# Substitutions in a minibinder for a bacterial N-acetyltransferase domain protein

An arginine on one of the target's helices offers a binder two things: a positive charge to pair with and a long side chain to lie against. It shares the site with several leucines and prolines, a lysine, and the first residues of the chain. The target is a bacterial N-acetyltransferase domain-containing protein, and its partner is a 94-residue minibinder. All structures and outcomes here are computed, not measured.

Target sequence: MESLLTDRLLLLPLTLRDAQQIQQKFPIWDVVKYLDASAVPWPYPAEGGLTFVRDIALPKMQCGSGFFWSIRPKVAPDTLIGVINLVCDTEDHRGFWLSPEWQGQGLISEASTAVTHFWFTQLNRPYLRVTKAAPNQASAAISRKNGMRLVGREERDYVGGHFPTEIWEIRREEWLKNNR

Starting binder: DKKKKYKLIKKEKLNEMLEMLQIAAKEFTKELNKALEDEEETEEHKKTDDALYDGSMVAMYILAVLFDRTDSKKDRKRIKKVLEKFAAIMQRKP

In silico complex, binder last:
């Protein structure tokens, strides 16, 4: 239960009240096409937002195995524009999405920096590892900007198709050296 | 990444505003606890929940402004602590 503040964003732990805005804003092809097909049903169910918050996010936050934040502009914090999360019990540690009208402004990079700092300084984790569909060039650019190294490849099913998948990693000491 | 310089709030004024916000958080928590103890959900409980949520969001606006106008790590921690009390109310956690 820890909120994060950035220059432009307020990151608030998810609540059930967020389910409606998630239902309205998440099920957009350009948002979901590079997300894991096993995690995101498509077509999105009518109660998909509620199911996600109630049955996945809240239980993981309660047991400490995951951390899920709504992404909100600081000047309009009642507006949910995306979700960003950390998951501790897999080797795919950070995920996010942002509404298309808010993309291209560096907001995901800003949010990613905040939660990655939390990962290394509050959770004291030794490394952060993420996966990205290879066609997702914007996601790869974020990884390079954050100083992550490509450490592996595999194949996965995404909502938008079967894609080569890149595995990127940064270690705690690398992060702290660059982001004191 | 850029060094935004806001006019910093004076410590005395920060203390006054945090004291007022801490009182509000305590009153909101008291109302939340009362609602959580009642086993029947009524329209009155739903209106109370909405008011506590909306009021906490307004407090979050104010605390974010204070945070941006404070450069002391100690004082930023104080602001963050009050912010987390309102975040807990929004999560229905006393």
């Amino acid at each position: 239960m820890e909120s994060l503040l950035t220059d432009r964003l307020l990151l608030l732990p998810l609540t059930l009240r967020d389910a409606q805005q998630i239902q309205q804003k998440f099920p957009i092809w350009d948002v979901v096409k590079y997300l894991d097909a096993s995690a995101v049903p498509w077509p999105y169910p009518a109660e998909g937002g509620l199911t996600f918050v109630r049955d996945i996010a809240l239980p993981k936050m309660q047991c400490g195995s995951g951390f899920f934040w709504s992404i909100r502009p600081k000047v309009a914090p009642d507006t949910l524009i995306g979700v960003i999360n950390l998951v501790c019990d897999t080797e795919d540690h950070r995920g996010f999405w942002l509404s298309p009208e808010w993309q291209g402004q560096g907001l995901i990079s800003e949010a990613s920096t905040a939660v990655t700092h939390f990962w290394f300084t509050q959770l004291n984790r030794p490394y952060l590892r993420v996966t990205k569909a290879a066609p997702n060039q914007a996601s790869a650019a974020i990884s390079r900007k954050n100083g992550m190294r490509l450490v592996g490849r595999e194949e996965r099913d995404y909502v938008g198709g079967h894609f080569p998948t890149e595995i990127w990693e940064i270690r705690r000491e690398e992060w702290l050296k660059n982001n004191r | 990444d850029k060094k935004k310089k806001y006019k910093l709030i004076k410590k005395e004024k920060l203390n006054e505003m945090l004291e007022m916000l801490q009182i509000a958080a305590k009153e909101f928590t008291k109302e939340l606890n009362k609602a959580l103890e009642d086993e029947e959900e009524t329209e009155e409980h739903k209106k109370t929940d909405d008011a506590l949520y909306d009021g906490s969001m307004v407090a979050m606006y104010i605390l974010a402004v204070l945070f941006d106008r404070t450069d002391s790590k100690k004082d930023r921690k104080r602001i963050k602590k009050v912010l987390e009390k309102f975040a807990a109310i929004m999560q229905r956690k006393p």

The starting binder meets the target with its second and third helices. Each variant changes the working design, meaning the best one so far, and is compared with it.

Variant 1. According to the prediction, K80→N makes the binder worse at holding the target. On helix 3, K80 forms a salt bridge with target E2 and a hydrogen bond to the backbone of target S3. The shorter, neutral asparagine bonds to target K74 instead, and the binder shifts, pulling its M57 and M60 off target L12. K80 stays.

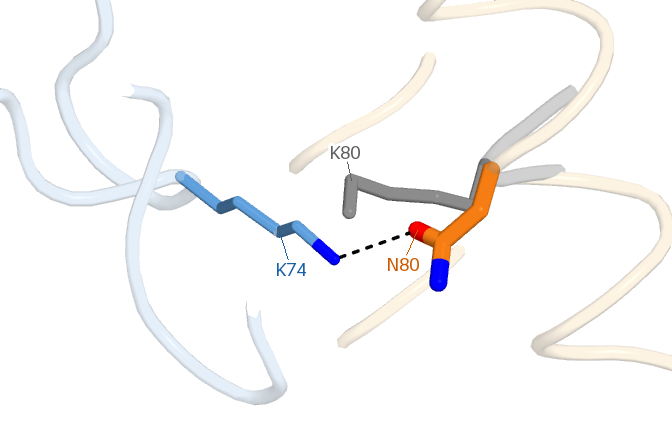
K80→N near target K74, with the old binder laid onto the new pose, the old side chain gray, the new one orange and target residues blue. The close-ups each come from a single predicted structure, whose polar contacts are dashed; a bond that most other predictions lack is treated as absent in the text.

Variant 2. When K80→S is introduced into the working design, predicted binding is weakened. The binder cannot be placed reliably, so the new contacts are unknown. With two short, neutral replacements falling behind, lysine's reach or charge probably matters.

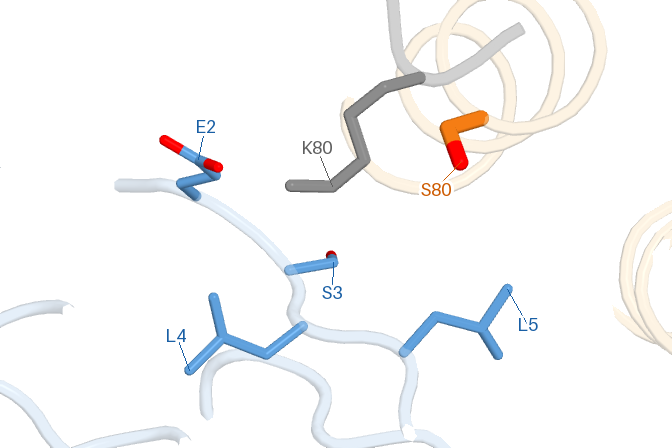
K80→S with target E2, S3, L4 and L5.

Variant 3. With A88→E, the modelled binder underperforms the working design. A88, on helix 3, has no consistent contact with the target, and the variant gives no dependable structure. The added bulk or charge may be unwelcome, but no contact shows why.

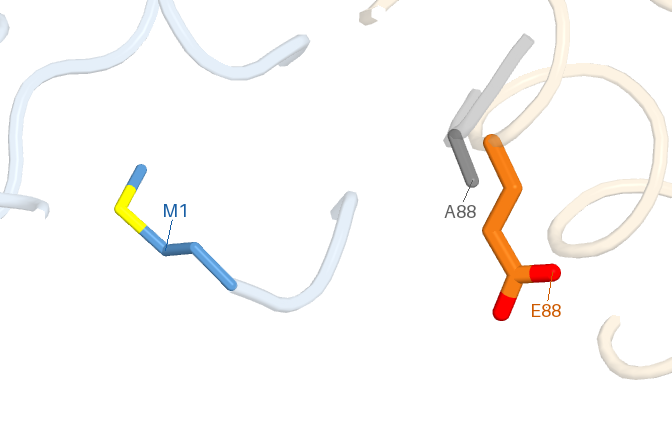
A88→E with target M1.

Variant 4. Following D68→N, the complex is expected to be about equally stable. This helix 2 residue trades its salt bridge with target K74 for a hydrogen bond, and binder L83 picks up target L10. A neutral polar partner seems enough for that lysine. The working design keeps D68.

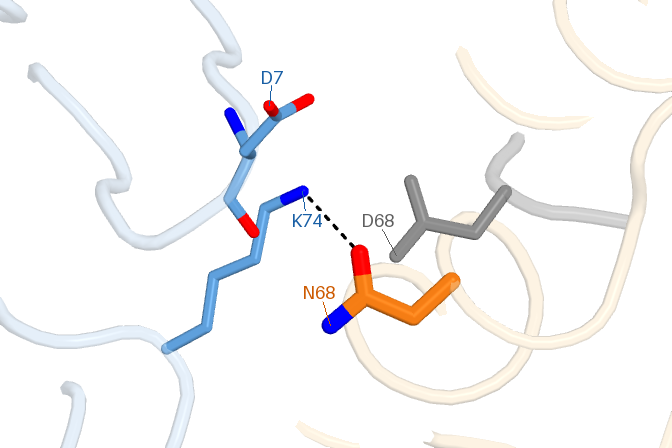
D68→N with target D7 and K74.

Variant 5. The prediction is that Q91→H loosens the binder's hold. Q91, on helix 3, rests against target P13 and T15. A rigid ring may fit there less easily than a flexible glutamine, though the variant's placement is too uncertain to tell.

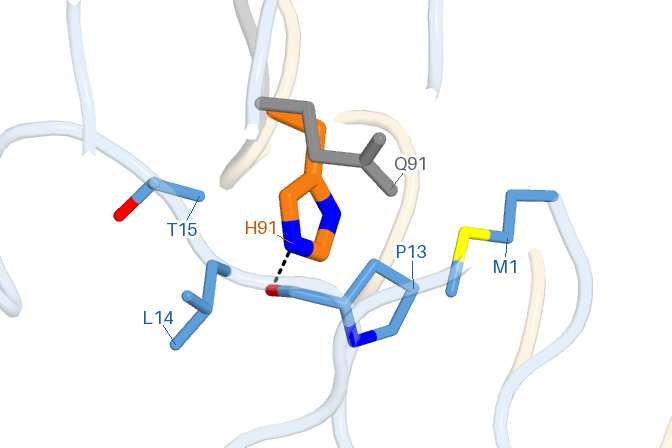
Q91→H with target M1, P13, L14 and T15.

Variant 6. Introducing Y53→T leaves computed binding essentially unchanged. On helix 2, the tyrosine lies against target R17, whereas threonine finds no lasting partner. The binder shifts and loses several contacts, including its D50 salt bridge to R17, while its M60, K80 and L83 gain packing on target P77, L5 and L10 respectively. These changes may cancel out. Y53 stays.

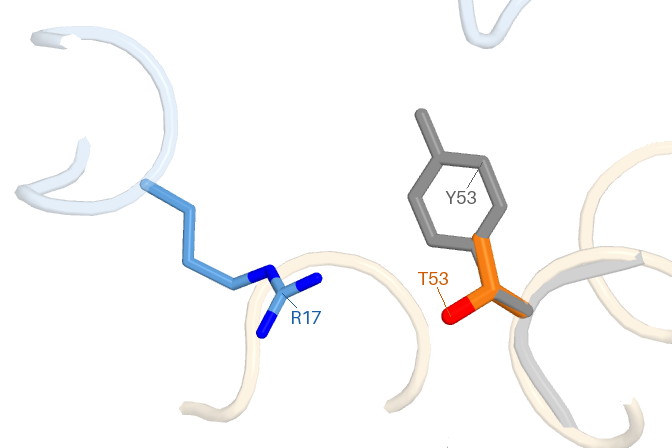
Y53→T near target R17, with the old binder laid onto the new pose.

Variant 7. Carrying M60→A, the binder is predicted to outperform the working design. The helix 2 methionine sits against target L10 and L12, while alanine only grazes L10. Less contact can be better: perhaps the long side chain crowds these leucines, and alanine also favors a helix. A60 is carried forward.

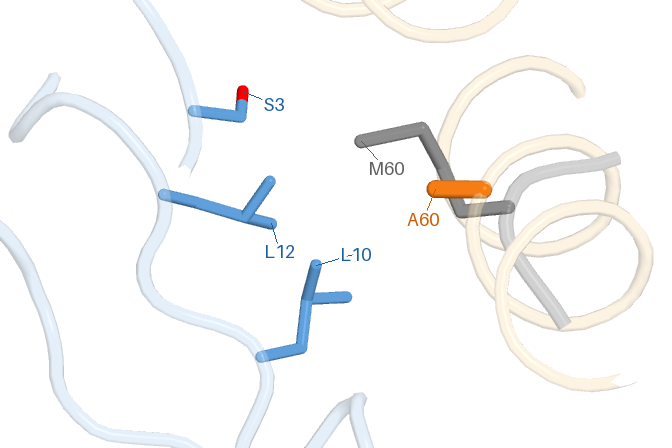
M60→A with target S3, L10 and L12.

Variant 8. Following Q91→D, the modelled complex is far less stable. No trustworthy arrangement emerges to compare with glutamine's packing on target P13 and T15. Aspartate is shorter, charged and poorly suited to helices. Together with the histidine result, this suggests that the position prefers glutamine's length and neutral amide.

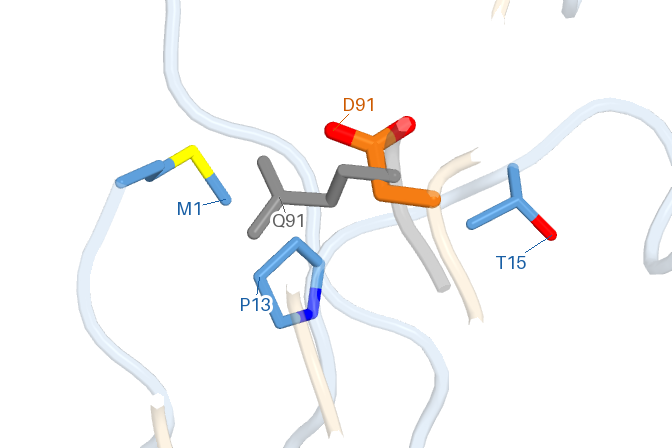
Q91→D with target M1, P13 and T15.

Variant 9. By the prediction, F67→I makes the binder no better or worse at holding the target. Both side chains reach from helix 2 to target L5, which apparently accepts an aromatic or a branched hydrophobic neighbor. F67 remains.

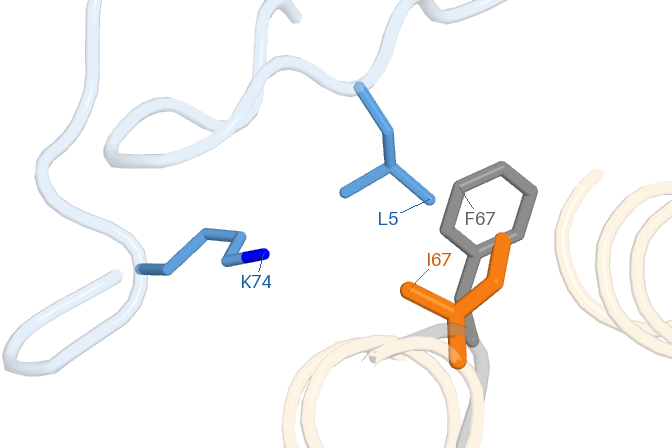
F67→I with target L5 and K74.

Variant 10. When Y53→Q enters the working design, predicted binding is greatly weakened. The ring that lay against target R17 is gone, and the binder's position becomes uncertain. Ring loss alone cannot explain this, since threonine was tolerated. The difference could lie in glutamine itself or in the background, which now includes A60.

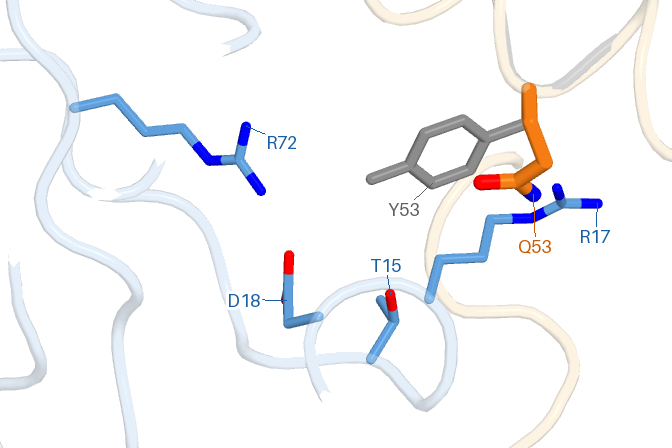
Y53→Q with target T15, R17, D18 and R72, the variant laid onto the earlier design's pose.

Variant 11. With E84→R, the binder falls far below the working design in the model. On helix 3, E84 lies against target E2 and S3 and hydrogen-bonds to the S3 backbone. Arginine merely brushes E2, and binder K80 loses its salt bridge. Despite the nearby negative charge, a long, positive side chain seems to fit poorly.

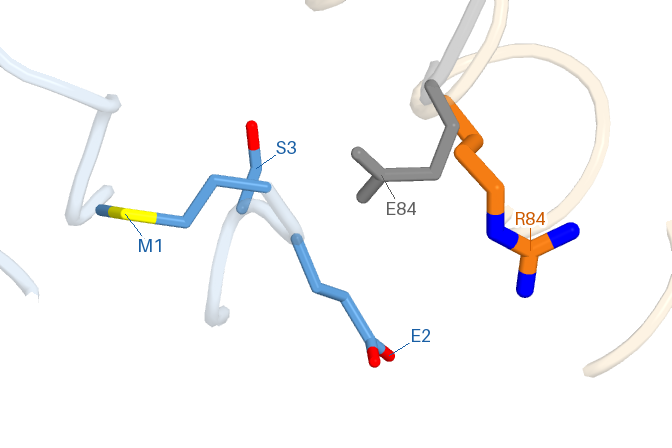
E84→R with target M1, E2 and S3.

Variant 12. After P94→W, the complex is computed to be about as stable as before. Both proline and tryptophan only skim target L16 from the binder's last position, so the large ring adds little packing. A backbone hydrogen bond between binder D49 and target R17 is lost. P94 stays.

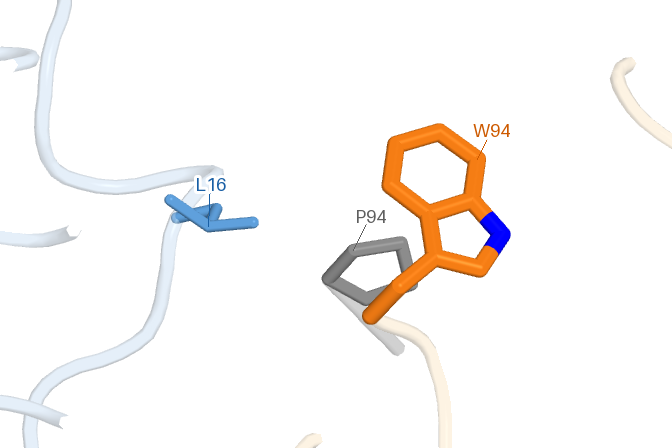
P94→W with target L16.

Variant 13. According to the prediction, E84→N gives the binder a better hold. Asparagine keeps the packing on target E2 and the bond to the S3 backbone, and adds another hydrogen bond to S3. Binder L83 gains target L10, although K80 loses its salt bridge. The extra bond and the removal of a negative charge beside E2 may both help. N84 is carried forward.

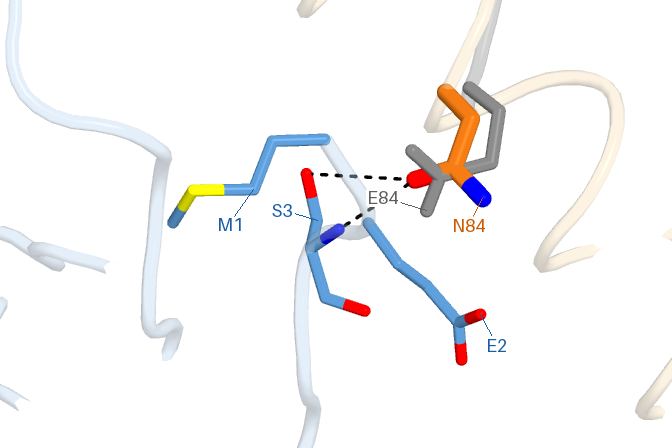
E84→N with target M1, E2 and S3.

Variant 14. When K93→I is introduced, predicted binding is greatly improved. In the binder's tail, lysine has no regular target contact, and isoleucine only lightly meets target L16 and R17. Elsewhere, binder Y53 gains packing and a hydrogen bond with target T15, and K80 settles against target E2, while binder D49, A64 and L83 each lose a contact. Removing a positive charge near R17 may help the binder seat, but the light direct contact hardly explains so large a gain. I93 is carried forward.

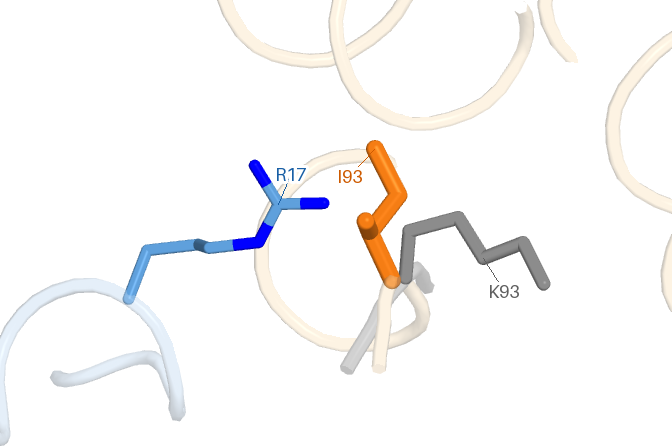
K93→I with target R17.

Variant 15. With D1→M, the binder is expected to perform like the working design. Its first residue, previously without a steady partner, now lies against target R8, P73, V75 and L107 and makes backbone hydrogen bonds to R8 and Q105. Binder K3 also gains a salt bridge with target D7. These contacts bring no clear benefit, perhaps because pinning down a flexible end has a cost. D1 stays.

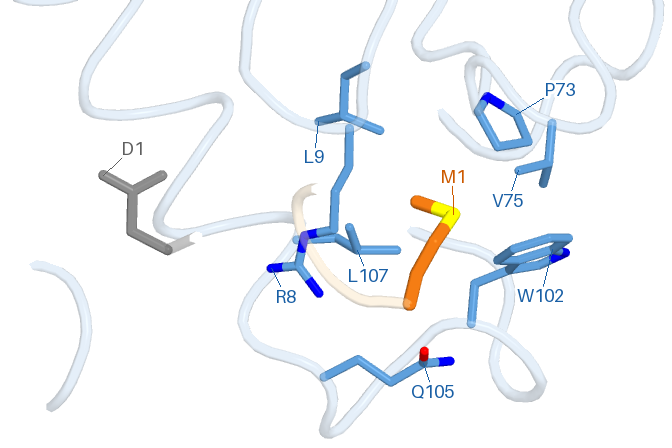
D1→M with target residues including R8, P73, V75, Q105 and L107, the old binder laid onto the new pose.

The best design overall is M60→A + E84→N + K93→I. It is predicted to bind far better than the start, and its interface is modelled with confidence.

Final binder: DKKKKYKLIKKEKLNEMLEMLQIAAKEFTKELNKALEDEEETEEHKKTDDALYDGSMVAAYILAVLFDRTDSKKDRKRIKKVLNKFAAIMQRIP

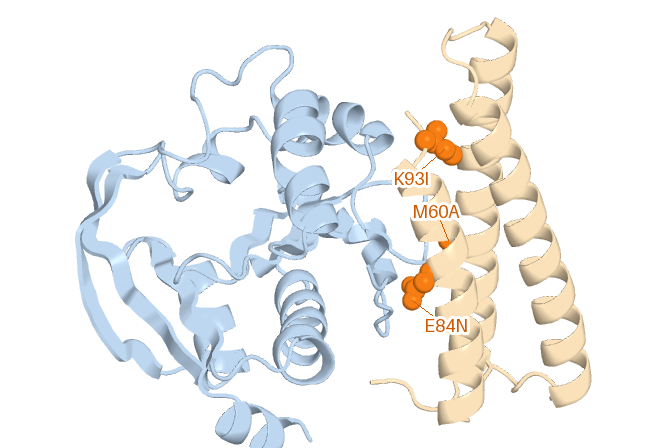
The whole final complex, with the target pale blue, the binder pale orange and the side chains that differ from the start as orange spheres.

On binder helix 2, the predictions favor a small residue at 60, facing target L10, among the larger M57, Y61 and F67, which cover target L12, P77 and L5. Binder D50 and Y53 meet target R17, and D68 pairs with target K74. Isoleucine serves about as well at 67, as does asparagine at 68.

On helix 3 and the tail, they favor lysine at 80 and a compact, neutral amide at 84 for target E2 and S3, glutamine at 91 for target P13 and the L14 backbone, and isoleucine over lysine at 93. They argue against short polar residues at 80, arginine at 84, glutamate at 88, histidine or aspartate at 91, and glutamine at 53.